Designing an antibody Fv against a DUF4936 protein

How do you cover a greasy patch when charged side chains stand right beside it? That is the problem posed by our target, a DUF4936 domain-containing protein from Burkholderiales. Its largely helical site mixes leucine, alanine and phenylalanine with arginine, glutamate and aspartate. Burying the first group is generally favorable, while burying the second costs energy unless they find partners.

Here is the target: MQMSQQWFIYYRIRAEDQAEVIQAVRAFQSALCERWPGLMAQVLRRADRQSELLTLMETYEFEPDRVADDPAWSAGGLPRDIEHAALTLAPWLQSARHTEEFVPCV

And here is the starting Fv: VH: EVQLQQSGPELVKPGASVKISCKASGYTSTLFVINWVKQSHGKSLEWIGNILYANGKTSYNQKFKGKATLTVDKSSTTAYMELRSLTSEDSAVYYCTRTDLIFEERDYWGQGTTLTVSS VL: DIVMTQSHKFMSTSVGDRVSITCKASQDIGNYVAWYQQKPGQSPKLLIYSASYRRTGVPDRFTGSGSGTDFTFTISSVQAEDLAVYYCQQNDLTKITFGGGTKLEIK

This is the structural model for those sequences.
């Protein structure tokens, strides 16, 4: 049984830009889900006290059985596509994008 | 169904500036860059720079910094390249191209704009 | 600064022949290579992307292969309409580099 990978990408933005950034992230997550059948994506905001900076987190994971059957996934192209799409966020970023990759426990 | 229509041929004098347009039609996404490419007669393709349609951010080939300025006008769906301080070495065909941020095969080229710099 | 080198500026062939055009990158670029065809008087057209994937509508006789630094574009059975210049391209969306082009001449 192949394990489903999960990607978590977090970064900081200015609070005043929140609506625009979330709209941009949702737009490219929609395109990524079209490009990569079975991809599930979300954008979250860290629940902490309001400040001038906010932390957003993008999440990405495939439906479990979809990954096992897709040879394009094994080629590793999804991280590149995410990086390219995130070019649209560059004017708003207040930190680097930090990527964490996880697999389910056995 | 995406089409890129460039402005017509230009004949200009040395020292002048020119602004070449690239009007897009048929697209429904903003997840792309517009590239500009130079091709001197009988020579290879040379990348000038691009502009990210969504936010207007530019990247330039260092060779063309100070020579080219890239802009977009979203209300008319038109990208522009301005070339300044023209010399005979700027005589070439100039292409605009659309490159998708995610779908690599979604690649479209304008018909080209011939620029002749002559006294 | 990535340099893409096509070692042959010209290649002469006959209809029905197999022809291969090579392209070498100055550093490892994975599979991020495209191949373009430019016919006389026309804009370049994308044929192959990600080293080996044909764009929709491109005939099966056009193929691409390679990874890292060495890339090959092959026409398995040349047709008269394949008279063109062929360019390889490295595409990092913030910086693009083209090879010098290979002109295919049909006898």
């Amino acid at each position: 049984m192949q394990m489903s990978q999960q990607w978590f990408i977090y970064y900081r933005i200015r609070a005043e830009d929140q609506a625009e950034v979330i709209q941009a992230v949702r737009a490219f997550q929609s395109a990524l889900c079209e490009r990569w059948p079975g991809l599930m994506a979300q954008v979250l905001r860290r629940a902490d006290r309001q400040s001038e900076l906010l932390t957003l987190m993008e999440t990405y994971e495939f439906e479990p059985d979809r990954v096992a059957d897709d040879p394009a996934w094994s080629a590793g192209g999804l991280p590149r596509d995410i990086e390219h799409a995130a070019l649209t966020l560059a004017p708003w970023l207040q930190s680097a994008r930090h990527t964490e990759e996880f697999v389910p426990c056995v | 169904e995406v089409q890129l229509q460039q402005s017509g041929p230009e004949l200009v004098k040395p020292g002048a500036s020119v602004k070449i347009s690239c009007k897009a039609s048929g697209y429904t996404s903003t997840l792309f860059v517009i590239n500009w490419v130079k091709q001197s007669h009988g020579k290879s393709l040379e990348w000038i720079g691009n502009i990210l349609y969504a936010n207007g951010k530019t990247s330039y080939n260092q060779k063309f910094k100070g020579k080219a300025t890239l802009t977009v006008d979203k209300s008319s769906t038109t990208a522009y390249m301005e070339l300044r301080s023209l010399t005979s070495e700027d005589s070439a065909v100039y292409y605009c191209t659309r490159t998708d941020l995610i779908f690599e095969e979604r690649d479209y080229w304008g018909q080209g704009t011939t620029l002749t710099v002559s006294s | 600064d990535i340099v893409m080198t096509q070692s042959h500026k010209f290649m002469s062939t006959s209809v029905g022949d197999r022809v291969s055009i090579t392209c070498k990158a100055s550093q490892d670029i994975g599979n991020y290579v495209a191949w373009y065809q430019q016919k006389p008087g026309q804009s370049p057209k994308l044929l192959i992307y990600s080293a080996s994937y044909r764009r929709t509508g491109v005939p099966d006789r056009f193929t691409g292969s390679g990874s890292g630094t060495d890339f090959t574009f092959t026409i398995s059975s040349v047709q008269a309409e394949d008279l063109a210049v062929y360019y390889c391209q490295q595409n990092d969306l913030t910086k693009i580099t083209f090879g010098g082009g290979t002109k295919l001449e049909i006898k």

HC and LC mark the binder's heavy and light chains, and numbering runs sequentially along each chain, not by an antibody scheme. However plausible they look, the structures and binding effects are all computed, not measured. Each mutant is built on the best design so far, which we call the reference.

1. We begin with HC N55L/F103D. HC N55 hydrogen-bonds to the backbone of target T88 and touches P91, while HC F103 lies against target E34 and R35. Once these mutations are in the sequence, predicted affinity is far lower. No reliable binding pose emerges. Losing a hydrogen bond and placing an acid near target E34 could each contribute.

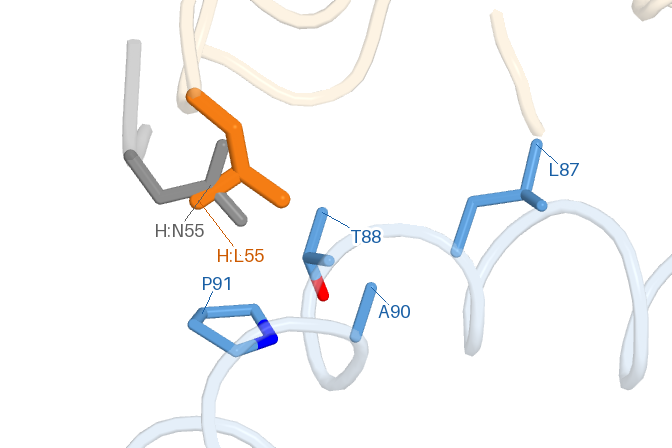
HC N55L, with the old side chain in gray, the new one in orange, and target L87, T88, A90 and P91 in blue. The close-ups each come from a single predicted structure, whose polar contacts are dashed; the text follows the consensus of the predictions, so the two can differ.

2. In LC Y32F/N91K, both positions meet target R80, the tyrosine by packing and the asparagine through a backbone hydrogen bond. The prediction flags little change in affinity, so we keep the reference. The phenylalanine still rests on R80, and the lysine only grazes it. This suggests that the tyrosine's hydroxyl is dispensable here.

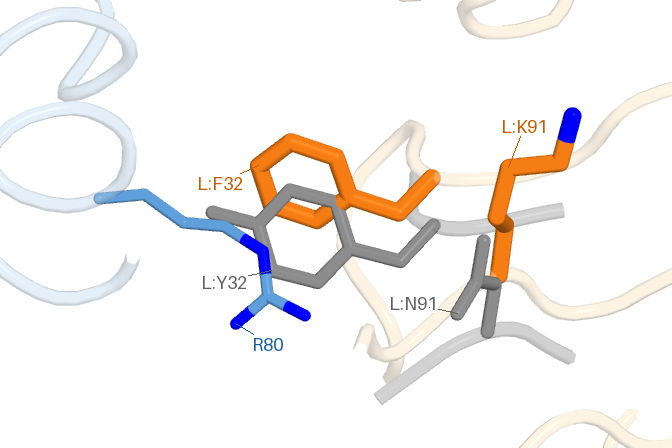
LC Y32F/N91K beside target R80.

3. Now take HC N55Q with LC T94L. The asparagine contacts target T88 and P91, and the threonine touches target L87. This mutant's affinity is estimated to be lower than the reference's. Glutamine keeps the hydrogen bond and packs against T88 and P91, but the leucine finds no lasting contact. The lost L87 contact may be the cost, although the longer amide could also fit less well.

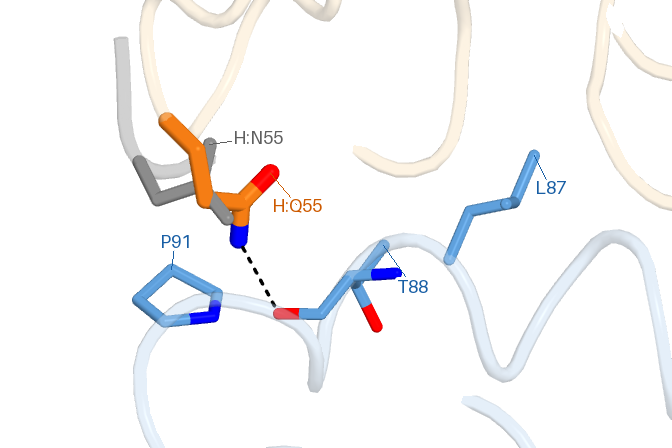
HC N55Q with target L87, T88 and P91.

4. HC F103I with LC Y32F changes the ring against target E34 and R35 and the ring against target R80. With both in place, affinity is expected to fall sharply, and the complex cannot be placed with confidence. Since mutant 2 tolerates LC Y32F, suspicion falls on HC F103I, whose branched side chain may cover the target less well than a flat ring.

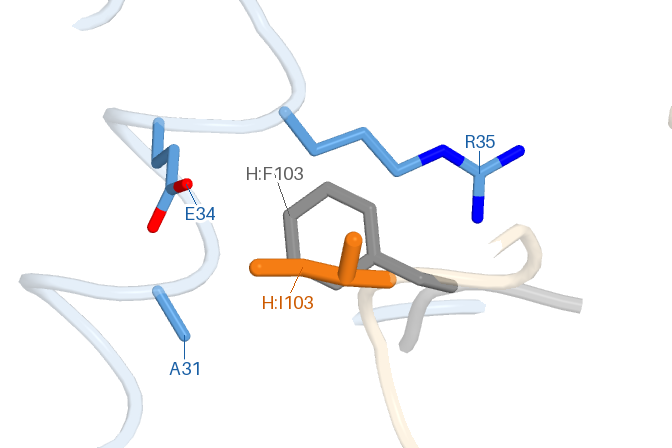
HC F103I with target A31, E34 and R35.

5. HC L101P with LC L93I replaces leucines that touch target A85 and H84, respectively. The calculation flags a large affinity loss and gives no trustworthy pose. Proline restricts the backbone and might distort the third HC binding loop, though we cannot separate its effect from the isoleucine's.

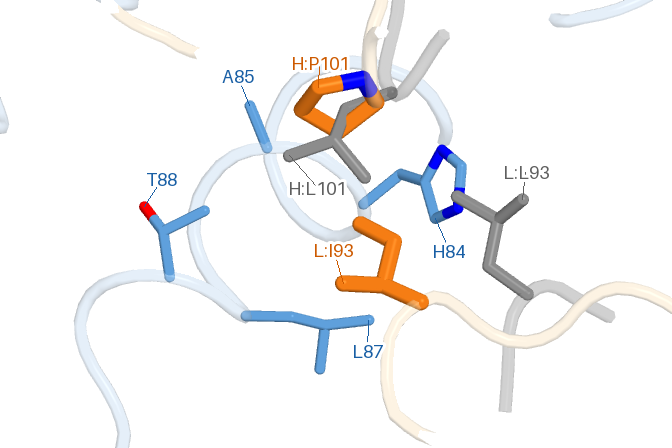
HC L101P and LC L93I with target H84, A85, L87 and T88.

6. Next comes HC L52R/I102V. The leucine covers target L87 and T88, and the isoleucine nestles among target A31, L32, R35 and A85. Estimated affinity is far below that of the reference. We have no dependable structure to inspect, but a charge beside L87 and a shorter side chain in a mostly nonpolar recess are both plausible costs.

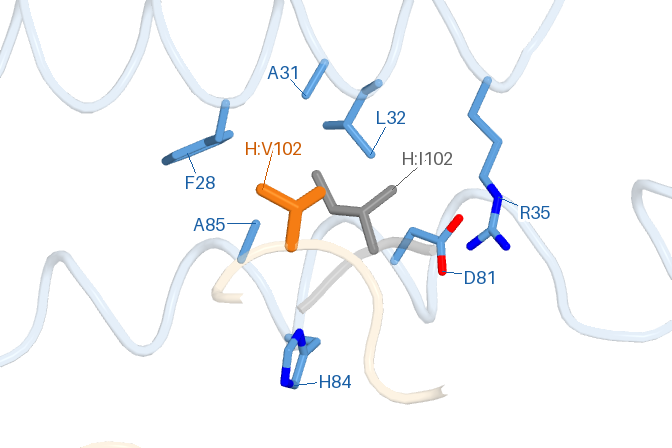
HC I102V with target residues including A31, L32, R35 and A85.

7. HC L31P/L101P changes the leucines against target F28 and A85, respectively. Once both prolines are in, modelled affinity is much lower, with no convincing pose. HC L101P is shared with mutant 5, which fits the idea of a distorted loop, but either proline could be responsible.

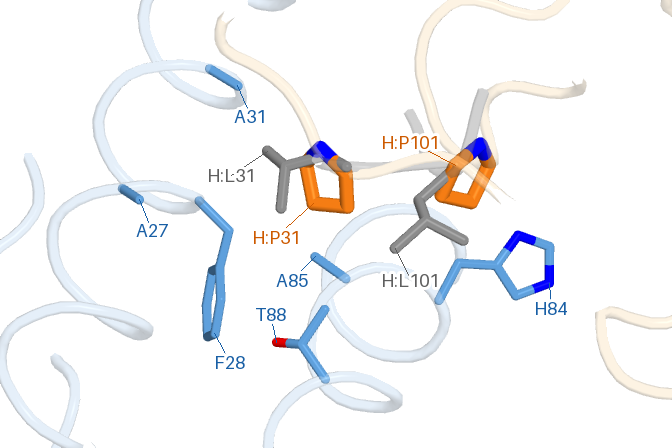
HC L31P/L101P laid onto the earlier design's pose, near target F28, H84 and A85.

8. Consider LC N91G/L93K. The asparagine makes a backbone hydrogen bond to target R80, and the leucine leans on target H84. The prediction flags an affinity gain, and this mutant becomes the reference. The lysine still leans on H84, while the glycine has no steady contact in this model. Lysine may suit a partly exposed spot, with its hydrocarbon stem packed and its charge in water, but the contacts do not explain the gain.

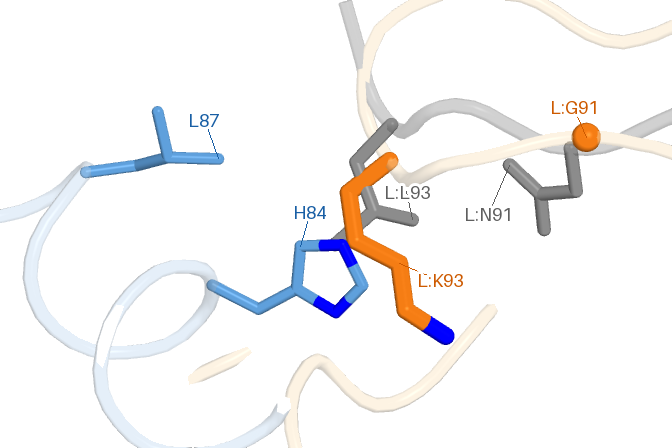
LC N91G/L93K with target H84 and L87.

9. We turn to HC L101N/I102L. In the reference, HC L101 now touches target H84, and HC I102 sits among target A31, L32, R35 and A85. The mutant's affinity is estimated to be lower, so the reference stands. The pose shifts, and the asparagine holds no contact. The new leucine makes a backbone hydrogen bond to target R35 and touches R35, D81, H84 and A85, leaving A31 and L32. Trading nonpolar packing for more polar surroundings may explain the loss.

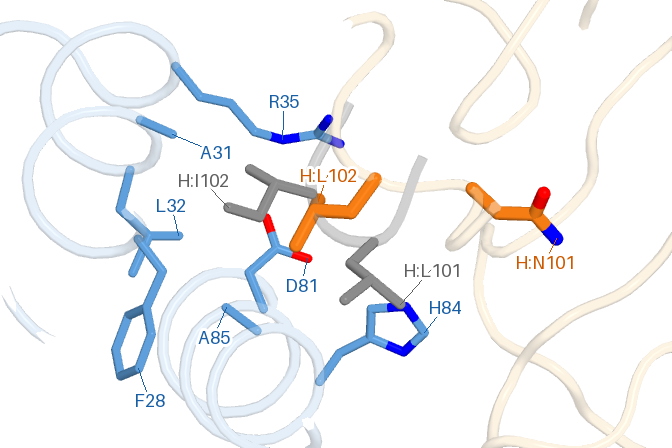
HC L101N/I102L with target residues including A31, L32, R35, D81, H84 and A85.

10. HC L52I with LC G30D alters the leucine on target L87 and T88 and a glycine with no regular target contact. Once these are in the sequence, predicted affinity is higher, and we carry both forward. The isoleucine touches only L87, and the aspartate finds no steady partner. Position 52 stays hydrophobic, which presumably suits L87, but nothing in these contacts accounts for an improvement.

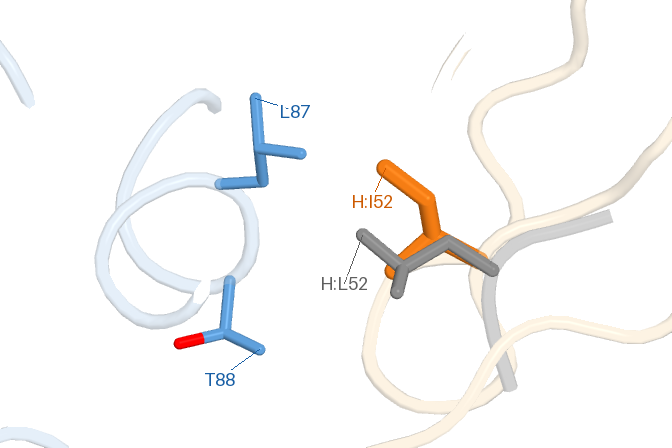
HC L52I with target L87 and T88.

11. Now we have HC E104P with LC D30Y. The glutamate sits near the like charge of target D81, and the aspartate makes no lasting contact. The calculation signals about the same affinity, so neither mutation is kept. Proline packs against target R35, and tyrosine reaches target A75. Perhaps the added packing and relieved repulsion are offset by strain in the loop.

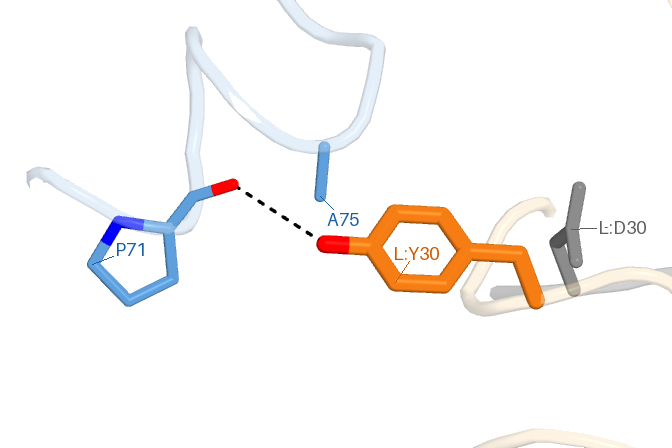
LC D30Y with target P71 and A75.

12. HC I102P with LC K93M replaces the isoleucine among target A31, L32, R35 and A85, and the lysine on target H84. Affinity is estimated to be far lower than the reference's, and the pose is uncertain. Proline could both bend the loop and underfill the recess, though the methionine may share the blame.

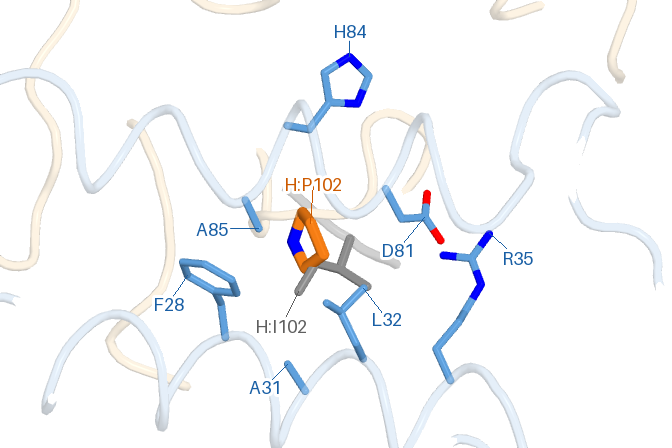
HC I102P with target residues including A31, L32, R35 and A85.

13. HC I102Y/F103V changes that same isoleucine and the neighboring ring on target E34 and R35. With this pair installed, computed affinity drops steeply, and no credible arrangement emerges. Tyrosine may be too bulky for the recess, and valine too small to stand in for the ring.

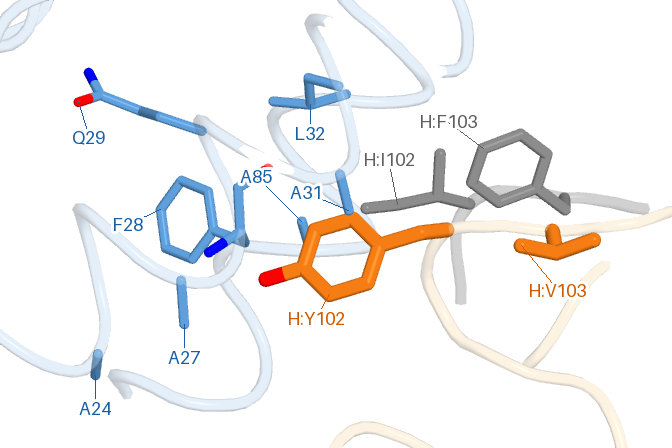
HC I102Y/F103V laid onto the earlier design's pose, near target F28, A31, L32 and A85.

14. In HC A54L with LC Y32R, the original alanine touches target T88 and the tyrosine rests on target R80. The prediction flags a large loss of affinity. Both contacts persist, but the new arginine brings positive charge up against R80, a likely source of repulsion. Elsewhere, HC L101 leaves target H84, HC E104 moves away from target D81, and LC G91 loses a backbone hydrogen bond to R80 that it makes in the current reference. The bulkier leucine could also contribute to these shifts.

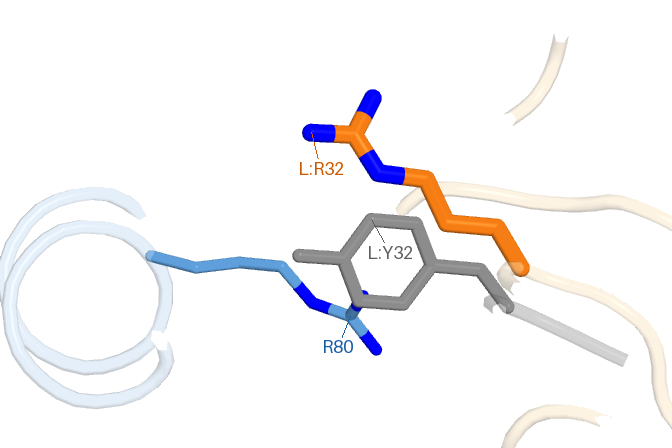
LC Y32R beside target R80.

15. HC K57L with LC N31R changes two loop residues, neither in steady contact with the target. This mutant's affinity is estimated to be higher than that of the reference, which it now replaces. The leucine just brushes target A90, and the arginine hydrogen-bonds to the backbone of target A75. Arginine's long reach offers an attractive explanation, but the pair cannot tell us which mutation helps.

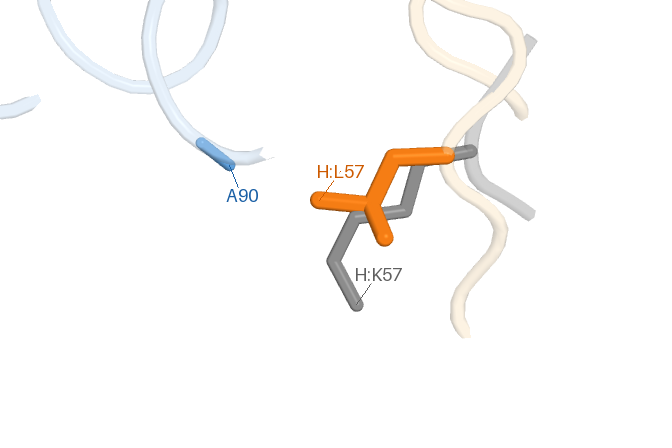
HC K57L beside target A90.

16. HC A54R with LC Y32K returns to the alanine on target T88 and the tyrosine on target R80. Once both are in, affinity is predicted to be much lower. The arginine still touches T88, but the lysine hardly reaches R80. LC S50 gains a hydrogen bond to R80, while LC G91 loses its own and HC L101 leaves target A85. As in mutant 14, extra bulk at HC 54 or a cation replacing the ring may unsettle the interface.

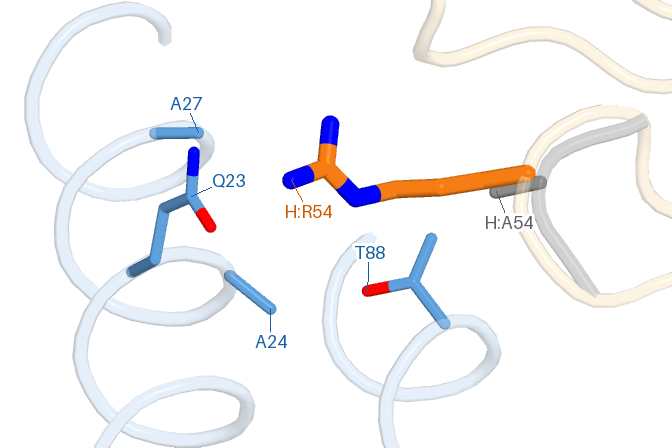
HC A54R with target Q23, A24, A27 and T88.

17. HC L101N with LC Y32N replaces the leucine now touching target H84 and A85, and the ring on target R80. The calculation flags a large affinity loss, with no reliable pose, and we keep the reference. Small polar amides probably cannot supply the packing surface of the side chains they replace.

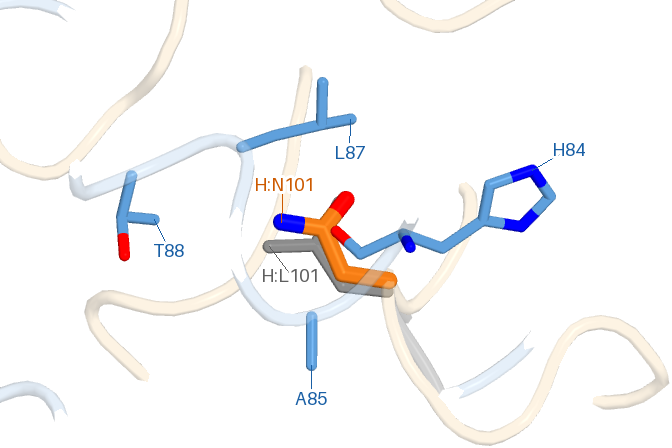
HC L101N with target H84, A85, L87 and T88.

The best design, then, is mutant 15. It carries HC L52I/K57L and LC G30D/N31R/N91G/L93K, has a confidently modelled interface, and is predicted to bind far better than the start.

Here is its sequence: VH: EVQLQQSGPELVKPGASVKISCKASGYTSTLFVINWVKQSHGKSLEWIGNIIYANGLTSYNQKFKGKATLTVDKSSTTAYMELRSLTSEDSAVYYCTRTDLIFEERDYWGQGTTLTVSS VL: DIVMTQSHKFMSTSVGDRVSITCKASQDIDRYVAWYQQKPGQSPKLLIYSASYRRTGVPDRFTGSGSGTDFTFTISSVQAEDLAVYYCQQGDKTKITFGGGTKLEIK

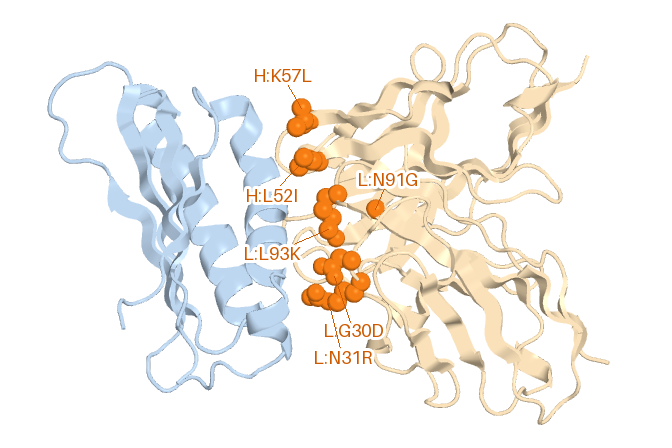
The final complex, with the target in pale blue, the binder in pale orange, and side chains that differ from the start as orange spheres.

So what does this target want? Every mutant carries two mutations, so lessons about single positions remain inferences. The predictions favor a hydrophobic center: HC L101 on target H84 and A85, HC I102 among target A31, L32, R35 and A85, and the ring of HC F103 across target E34 and R35. Nearby, they favor aliphatic HC L31 and I52 on target F28 and L87, a small HC A54 on target T88, the amide of HC N55 bonding to the target backbone, and LC T94 against target L87.

The charged residues get complementary partners. Target R80 meets an aromatic ring at LC 32, the backbone of LC G91 and a salt bridge from HC E104, although that glutamate also lies near target D81. Target E34 pairs with HC R106. The favored design also uses long basic side chains, with LC K93 on target H84 and LC R31 reaching the backbone of target A75.

The predictions argue against prolines or other replacements at HC 101 to 103, bulk at HC 54, and a positive charge or small amide at LC 32. They favor keeping the hydrophobic center intact and making changes around it.